# Ranking nanobody variants against an L-proline carrier protein

The target was an L-proline carrier protein from Streptomycetaceae, or possibly one domain of it.

Target sequence: MTESTRTEGYEEIIAELTGFLEQRYLPEGESGLQPSSPLLEWGILTSLSTTELISFILERYRVSIPPEKIVGANFKNLDGITRLVVSLRDESADGM

Starting nanobody: DVQLVESGGGLVQAGGSLRLSCAASGFTFEILFDYWGRQAPGKGREWVSDIFYASGETYYASSVKGRFTISRDNAKNTLYLQMNNLKPEDTALYYCVKVVQTRSGIVQVWGQGTQVTVSS

Computed backbone of the complex, before any changes:
């Protein structure tokens, strides 16, 4: 059964992306980003840090984010970014 | 063959305005972001403002919000930064960057920058 893989994928991915942002863009030792934290409005994600995040996602998960998906609605918070990555990894559902 | 050329910098008194331009040529790749950064003497680089290419959404650093406006003219392949109510702390080398997707990955293409000096 493959159901557990998809469920663990979301939780594992969001935790790792949260750590990535906290380690690189928050002061040392600070944490507390939530799935809904407004990354773009807080300036944690900028064009530069978003580019670094996209490169990390490609290297770590082998997921290439299409340019048309690089919009504020998808990158406003960790939940949106994580759902985008999960969706793209599930290629059979790409057109749905 | 890919070129970014900034212009519009100079010396201006505090409270004044400048409009920076960044003309792009030779691009055949998909653009993901356009942005402006700046670097003051002896300091690190600071992100100033960007545009998400696909949606046209714009974002600003808190230090410039309400004073600076980023825009683009697609017909001229030119990115702009309108800077109003300039302050001495805005003194920096301003540079434009295009983030593009190529066959080999995501690449940043940099201009050489234009100097803005704000006198008190």
């Amino acid at each position: 059964m493959t159901e557990s893989t998809r469920t663990e994928g979301y939780e594992e991915i969001i935790a790792e992306l949260t750590g990535f942002l906290e380690q690189r863009y928050l002061p040392e030792g600070e944490s507390g980003l939530q799935p809904s934290s407004p990354l773009l409005e807080w300036g944690i994600l900028t064009s530069l840090s978003t580019t670094e995040l996209i490169s990390f996602i490609l290297e770590r998960y082998r997921v290439s984010i299409p340019p048309e998906k690089i919009v504020g609605a998808n990158f406003k918070n960790l939940d949106g970014i994580t759902r985008l990555v999960v969706s793209l990894r599930d290629e059979s559902a790409d057109g749905m | 063959d890919v070129q970014l050329v900034e212009s519009g910098g100079g010396l201006v008194q505090a409270g004044g305005s400048l409009r920076l331009s960044c003309a792009a040529s030779g691009f055949t790749f998909e653009i993901l972001f356009d942005y402006w950064g700046r670097q003051a003497p002896g300091k690190g680089r600071e992100w100033v403002s960007d545009i998400f290419y696909a949606s046209g959404e714009t974002y600003y650093a808190s230090s410039v919000k309400g004073r600076f406006t980023i825009s683009r003219d697609n017909a001229k392949n030119t990115l702009y930064l309108q800077m109003n109510n300039l302050k001495p702390e805005d003194t920096a080398l301003y540079y434009c960057v295009k983030v593009v997707q190529t066959r080999s990955g995501i690449v940043q293409v940099w201009g050489q920058g234009t100097q803005v000096t704000v006198s008190s």

The site spanned helices and loops, with hydrophobic side chains at target L40, I54, P67, I70 and V71, hydroxyls at target T46, S47, T50 and T51, and accessible backbone at target G72. Below, residues belong to the nanobody unless marked as the target's, and numbering is sequential along each chain, following no antibody scheme.

All structures and effects on binding were computed, and none was tested by experiment. Each candidate was built on the baseline, the best design up to that point, and compared with it.

## 1. F33->T + S55->I

The candidate carrying F33->T + S55->I ranked lower than the starting design, which remained the baseline. In CDR1, F33 had rested against target S47, T50 and I70, while S55 in CDR2 touched target V71. The variant could not be placed reliably, so its contacts are unknown. Threonine may have been too small to replace the ring, though the isoleucine could also have contributed.

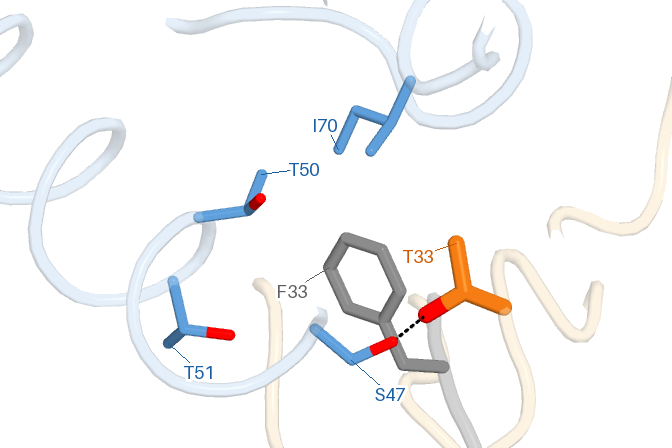
F33->T beside target S47, T50, T51 and I70, with the old side chain gray, the new one orange and target residues blue. Here and below, any dashes link polar atoms that lie close in one sampled model; the discussion ignores those that don't recur across predictions.

## 2. F52->L + E57->D

With F52->L + E57->D, predicted affinity decreased sharply. Both positions lie in CDR2, where F52 had covered target L40, I70 and V71, and E57 had hydrogen-bonded to the backbone of target G72. No dependable complex emerged. Each substitution kept the general chemistry but shortened the side chain, suggesting that reach mattered at one or both positions.

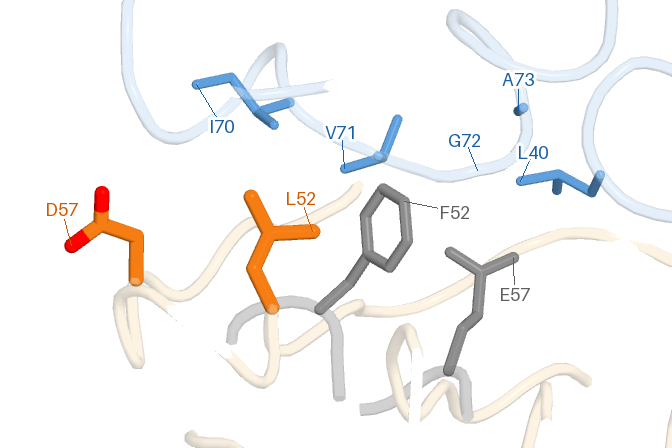
F52->L + E57->D with target L40, I70, V71 and G72.

## 3. L32->V + E57->V

L32->V + E57->V was computed to be strongly unfavorable. L32 in CDR1 had lain against target P67 and I70. The new binding geometry was uncertain, but valine has less reach than leucine and lacks the carboxylate with which glutamate can accept a hydrogen bond from target G72.

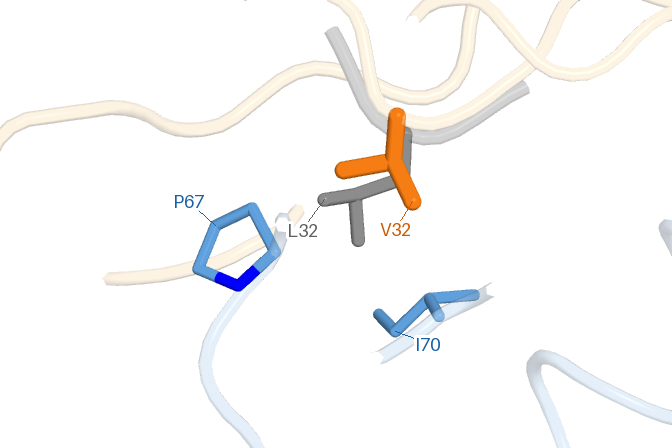
L32->V near target P67 and I70, with the variant overlaid on the baseline's pose.

## 4. Y35->H + S55->M

Y35->H + S55->M ranked far higher and became the baseline. In CDR1, Y35 had simply leaned on target S47, whereas H35 hydrogen-bonded to it and touched target L48. M55 met target V71, as serine had. Elsewhere, framework W47 gained contact with target G43, D50 with target T46, and F52 with target G72.

The compact imidazole plausibly suited the target's serine hydroxyl, and methionine offered its valine a more hydrophobic neighbor. Since the substitutions came together, their contributions cannot be separated.

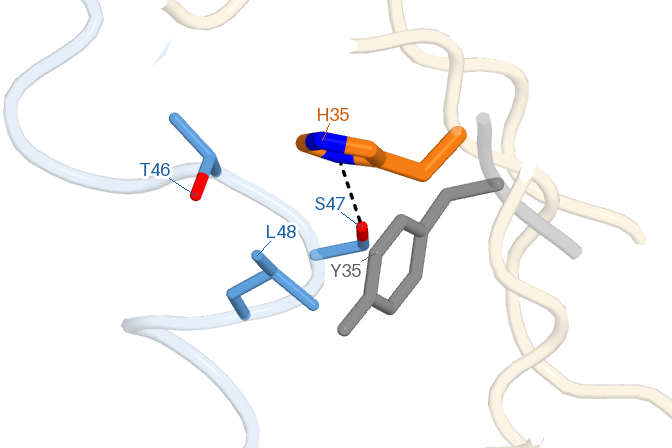
Y35->H alongside target T46, S47 and L48.

## 5. E57->N + Q101->A

On the new baseline, E57->N + Q101->A was expected to hurt binding badly. E57 had retained its hydrogen bond to target G72, and Q101 in CDR3 had contacted target P67. Asparagine is shorter than glutamate and neutral, while alanine removes most of the glutamine side chain. Without a trustworthy structure, either loss remains a possible cause.

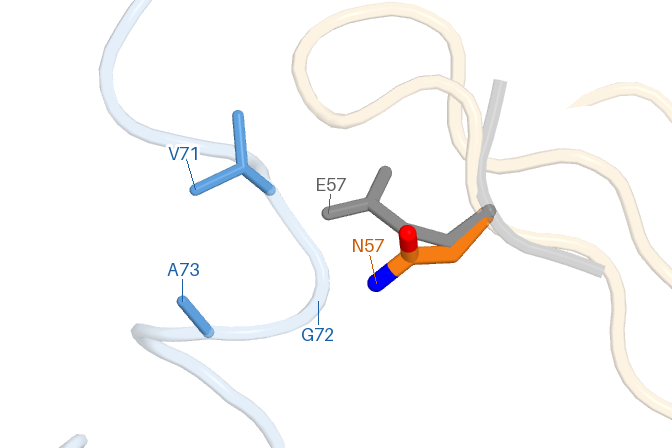
E57->N near target V71, G72 and A73, with the variant superimposed on the baseline's pose.

## 6. E57->F + I106->H

The pair E57->F + I106->H ranked far lower. I106 in CDR3 had made a hydrophobic contact with target I54, which polar histidine might suit less well. At position 57, a phenyl ring could not take over a hydrogen bond to the target backbone. These are chemical inferences, as the candidate's placement was unresolved.

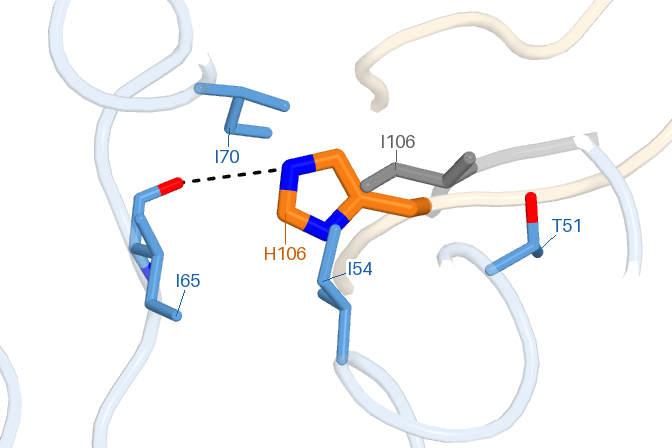
I106->H with target T51, I54, I65 and I70.

## 7. L32->G + F52->W

After L32->G + F52->W, predicted affinity fell steeply. L32 and F52 had both touched target I70, within the hydrophobic stretch from target P67 to V71. Glycine removes a side chain and loosens the backbone, while tryptophan needs more room than phenylalanine. The modeled complex was too uncertain to show which mattered.

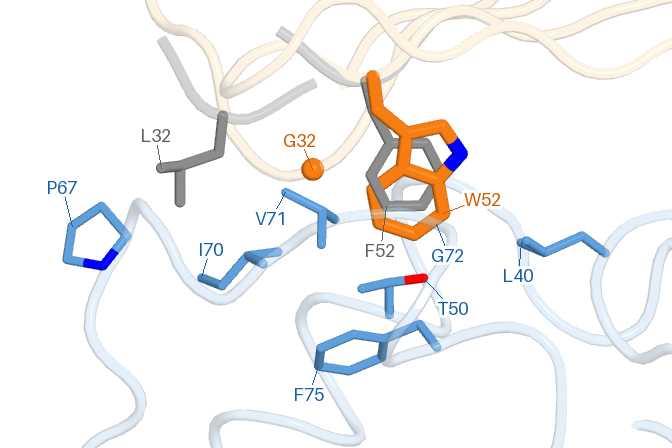
L32->G + F52->W among target L40, T50, P67, I70, V71 and F75.

## 8. E57->D + Q108->S

E57->D + Q108->S was computed to be unfavorable. D57 kept the hydrogen bond to the backbone of target G72 but no longer packed against that residue, which Y59 now touched. In CDR3, Q108 had rested on target L48, whereas S108 only grazed it. Both shorter side chains gave up some packing, a plausible reason why preserving the hydrogen bond was not enough.

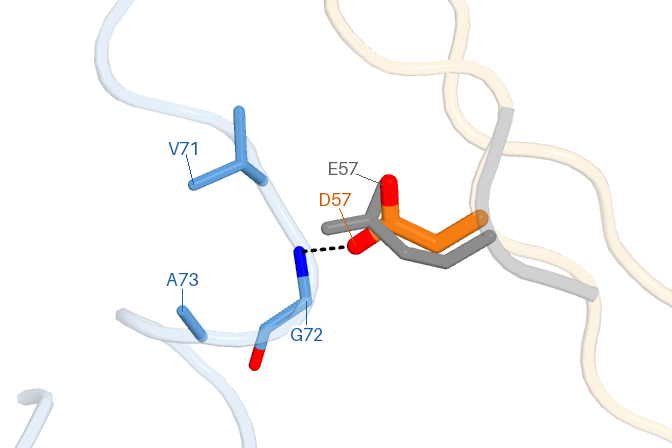
E57->D next to target V71, G72 and A73.

## 9. D50->G + Y59->L

The candidate with D50->G + Y59->L ranked far below the baseline. In CDR2, D50 had hydrogen-bonded to both the backbone and the side chain of target S47, and Y59 had lain against target L40 and E41. No reliable arrangement was found. Glycine cannot supply aspartate's side-chain hydrogen bonds, and leucine may have covered less of the target than tyrosine.

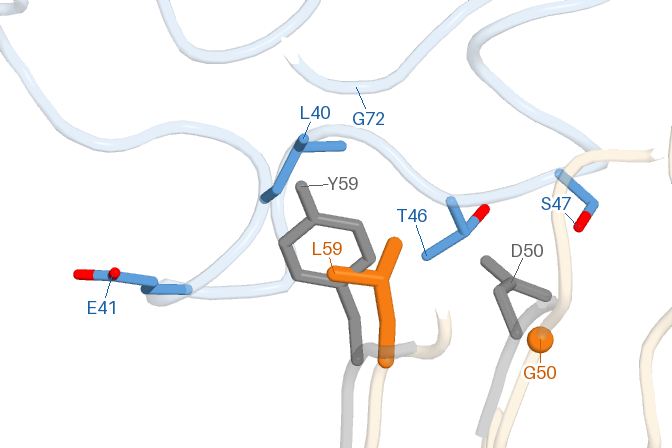
D50->G + Y59->L with target L40, E41, T46 and S47.

## 10. F33->Y + E57->I

F33->Y + E57->I brought a large decrease in predicted affinity. The new contacts could not be established. Tyrosine added a hydroxyl to a ring already set against target S47, T50 and I70, where space may have been limited. Isoleucine, however, removed the carboxylate facing target G72, which might alone explain the result.

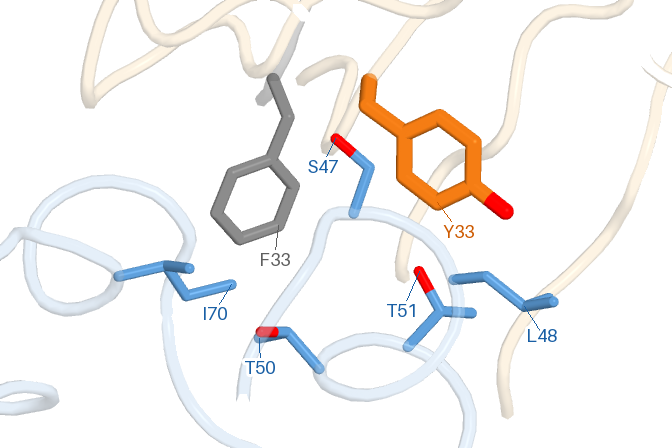
F33->Y amid target S47, L48, T50, T51 and I70.

## 11. E30->I + F52->W

E30->I + F52->W brought a large increase in predicted affinity, and both substitutions joined H35 and M55 in the baseline. I30 in CDR1 touched target P67 as glutamate had, now matching a nonpolar side chain to the proline ring. W52 kept phenylalanine's contacts with target L40, I70, V71 and G72 and extended to target T50 and F75.

V99 also picked up target T51, while packing was lost between W47 and target G43, D50 and target T46, and E57 and target G72. The broader indole may have filled the hydrophobic patch better, although I30 could share the credit. Tryptophan evidently could fit, which points toward L32->G, or its combination with W52, as the problem in candidate 7.

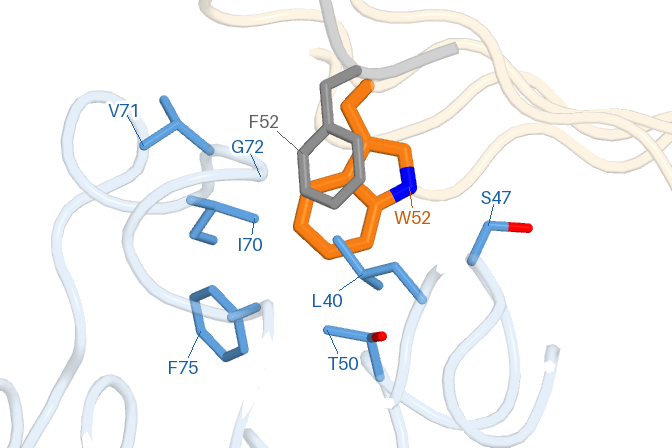
F52->W with target L40, T50, I70, V71, G72 and F75.

## 12. L32->I + D50->A

Built on this baseline, L32->I + D50->A ranked much lower. Alanine removed the carboxylate that had held target S47, and isoleucine moved a branch closer to the backbone at the position facing target P67 and I70. The variant had no well-defined pose. Its resemblance to candidate 9 casts suspicion on the loss of D50 without isolating it.

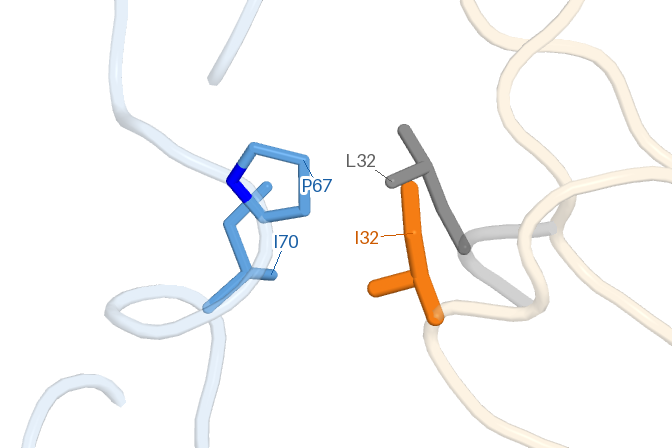
L32->I beside target P67 and I70.

## 13. L32->F + V99->T

L32->F + V99->T was expected to hurt binding. F32 still met target P67 and I70, and T99 in CDR3 still met target T51. The contacts therefore did not explain the decline, a reminder that touching the same neighbors does not guarantee an equally good fit.

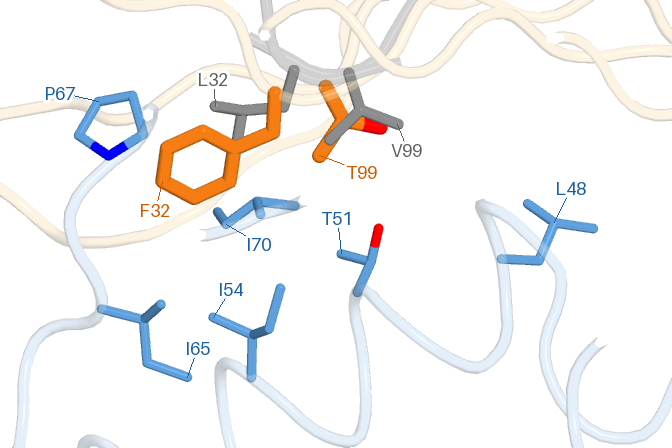
L32->F + V99->T with target L48, T51, I54, P67 and I70.

## 14. F33->L + Q101->L

With F33->L + Q101->L, predicted affinity decreased. L33 kept contact with target S47 but lost target T50 and I70, while position 101 only brushed target P67 before and after. H35 exchanged its hydrogen bond to target S47 for simple packing. A new backbone hydrogen bond from D34 to target S47 and renewed contact between W47 and target G43 apparently did not compensate.

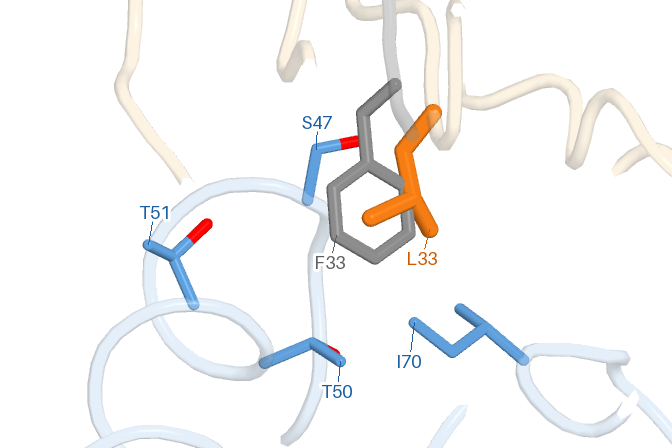
F33->L near target S47, T50, T51 and I70.

## 15. W52->L + A54->Y

W52->L + A54->Y was computed to be highly unfavorable. Of the broad patch under W52, leucine reached only target V71. Nearby in CDR2, A54 had skimmed the surface, and Y54 now rested on target E68 and V71. Contacts also formed between W47 and target G43, Y59 and target E41, and Q108 and target L48. These scattered gains seemingly could not replace the indole's coverage.

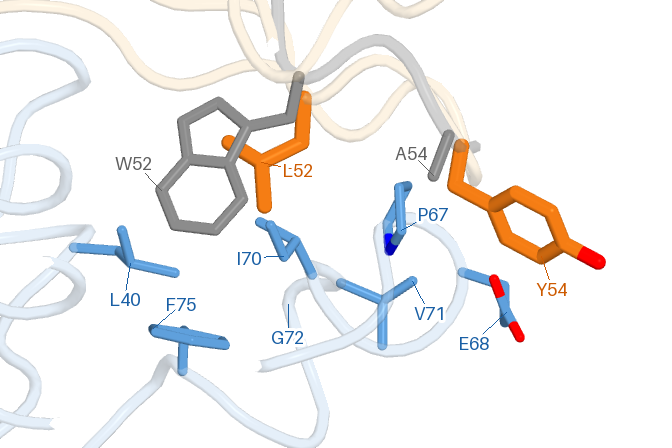
W52->L + A54->Y among target L40, E68, I70, V71 and F75.

## 16. F33->E + D50->E

The F33->E + D50->E candidate ranked far lower. Its position on the target was uncertain. Glutamate at 33 put a charge where a ring had met target T50 and I70, probably a costly place to shed water. At 50 it preserved the charge but added a methylene, which could have misaligned the hydrogen bonds to target S47.

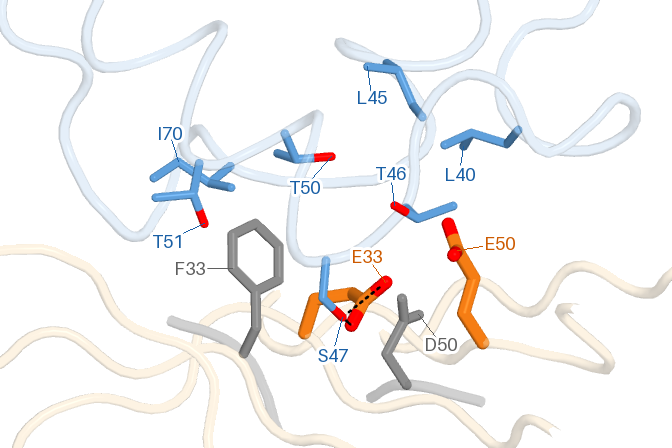
F33->E + D50->E with target T46, S47, T50, T51 and I70.

## 17. H35->I + V99->L

H35->I + V99->L lowered predicted affinity, leaving the baseline unchanged. I35 touched target S47 and L48 but lacked histidine's hydrogen bond. L99 kept valine's contact with target T51, which I106 now also reached. Losing a polar partner for target S47 is a plausible cause, though the larger residue at 99 may have contributed.

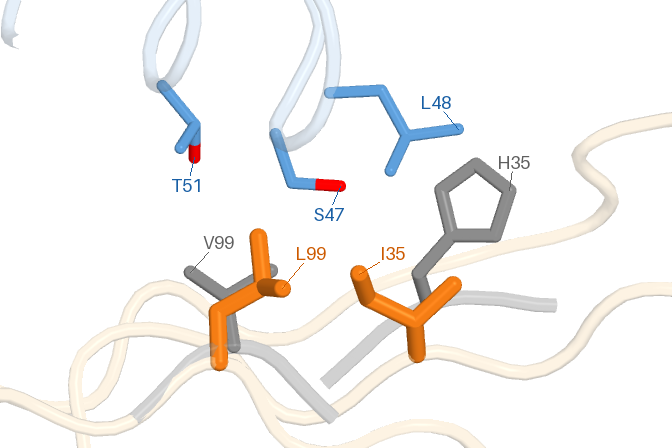
H35->I + V99->L alongside target S47, L48 and T51.

## What the predictions favor

Candidate 11 was the best overall. It carried E30->I + Y35->H + F52->W + S55->M, ranked far higher than the starting nanobody and had a confidently modeled interface.

Final nanobody: DVQLVESGGGLVQAGGSLRLSCAASGFTFIILFDHWGRQAPGKGREWVSDIWYAMGETYYASSVKGRFTISRDNAKNTLYLQMNNLKPEDTALYYCVKVVQTRSGIVQVWGQGTQVTVSS

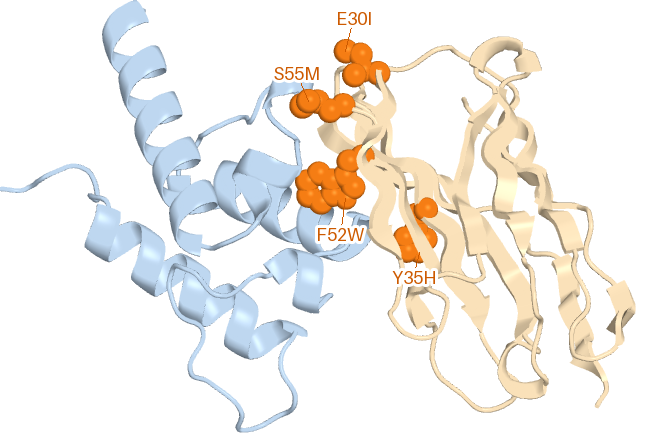
The final complex, with the target pale blue, the nanobody pale orange and side chains that differ from the start as orange spheres.

The predictions favor broad aromatic coverage of the target's hydrophobic patch: tryptophan at 52 across target L40, I70, V71 and F75, and phenylalanine at 33 against target T50 and I70. Around these, the best design placed nonpolar side chains, with I30 and L32 on target P67, M55 on target V71 and V99 on target T51. The ring of Y59 met target L40, and framework W47 and W110 met target T46 and L48, respectively.

They also favor polar partners of suitable length: aspartate at 50 and histidine at 35 for target S47, and glutamate at 57 for the backbone of target G72.

Substitutions to avoid include a small or aliphatic residue at 33 or 52, added polarity at 33, a purely hydrophobic residue at 35, and replacements of L32, D50 or E57, where even conservative changes appeared only in lower-ranked candidates. Because every candidate paired two substitutions, these preferences at individual positions remain inferences.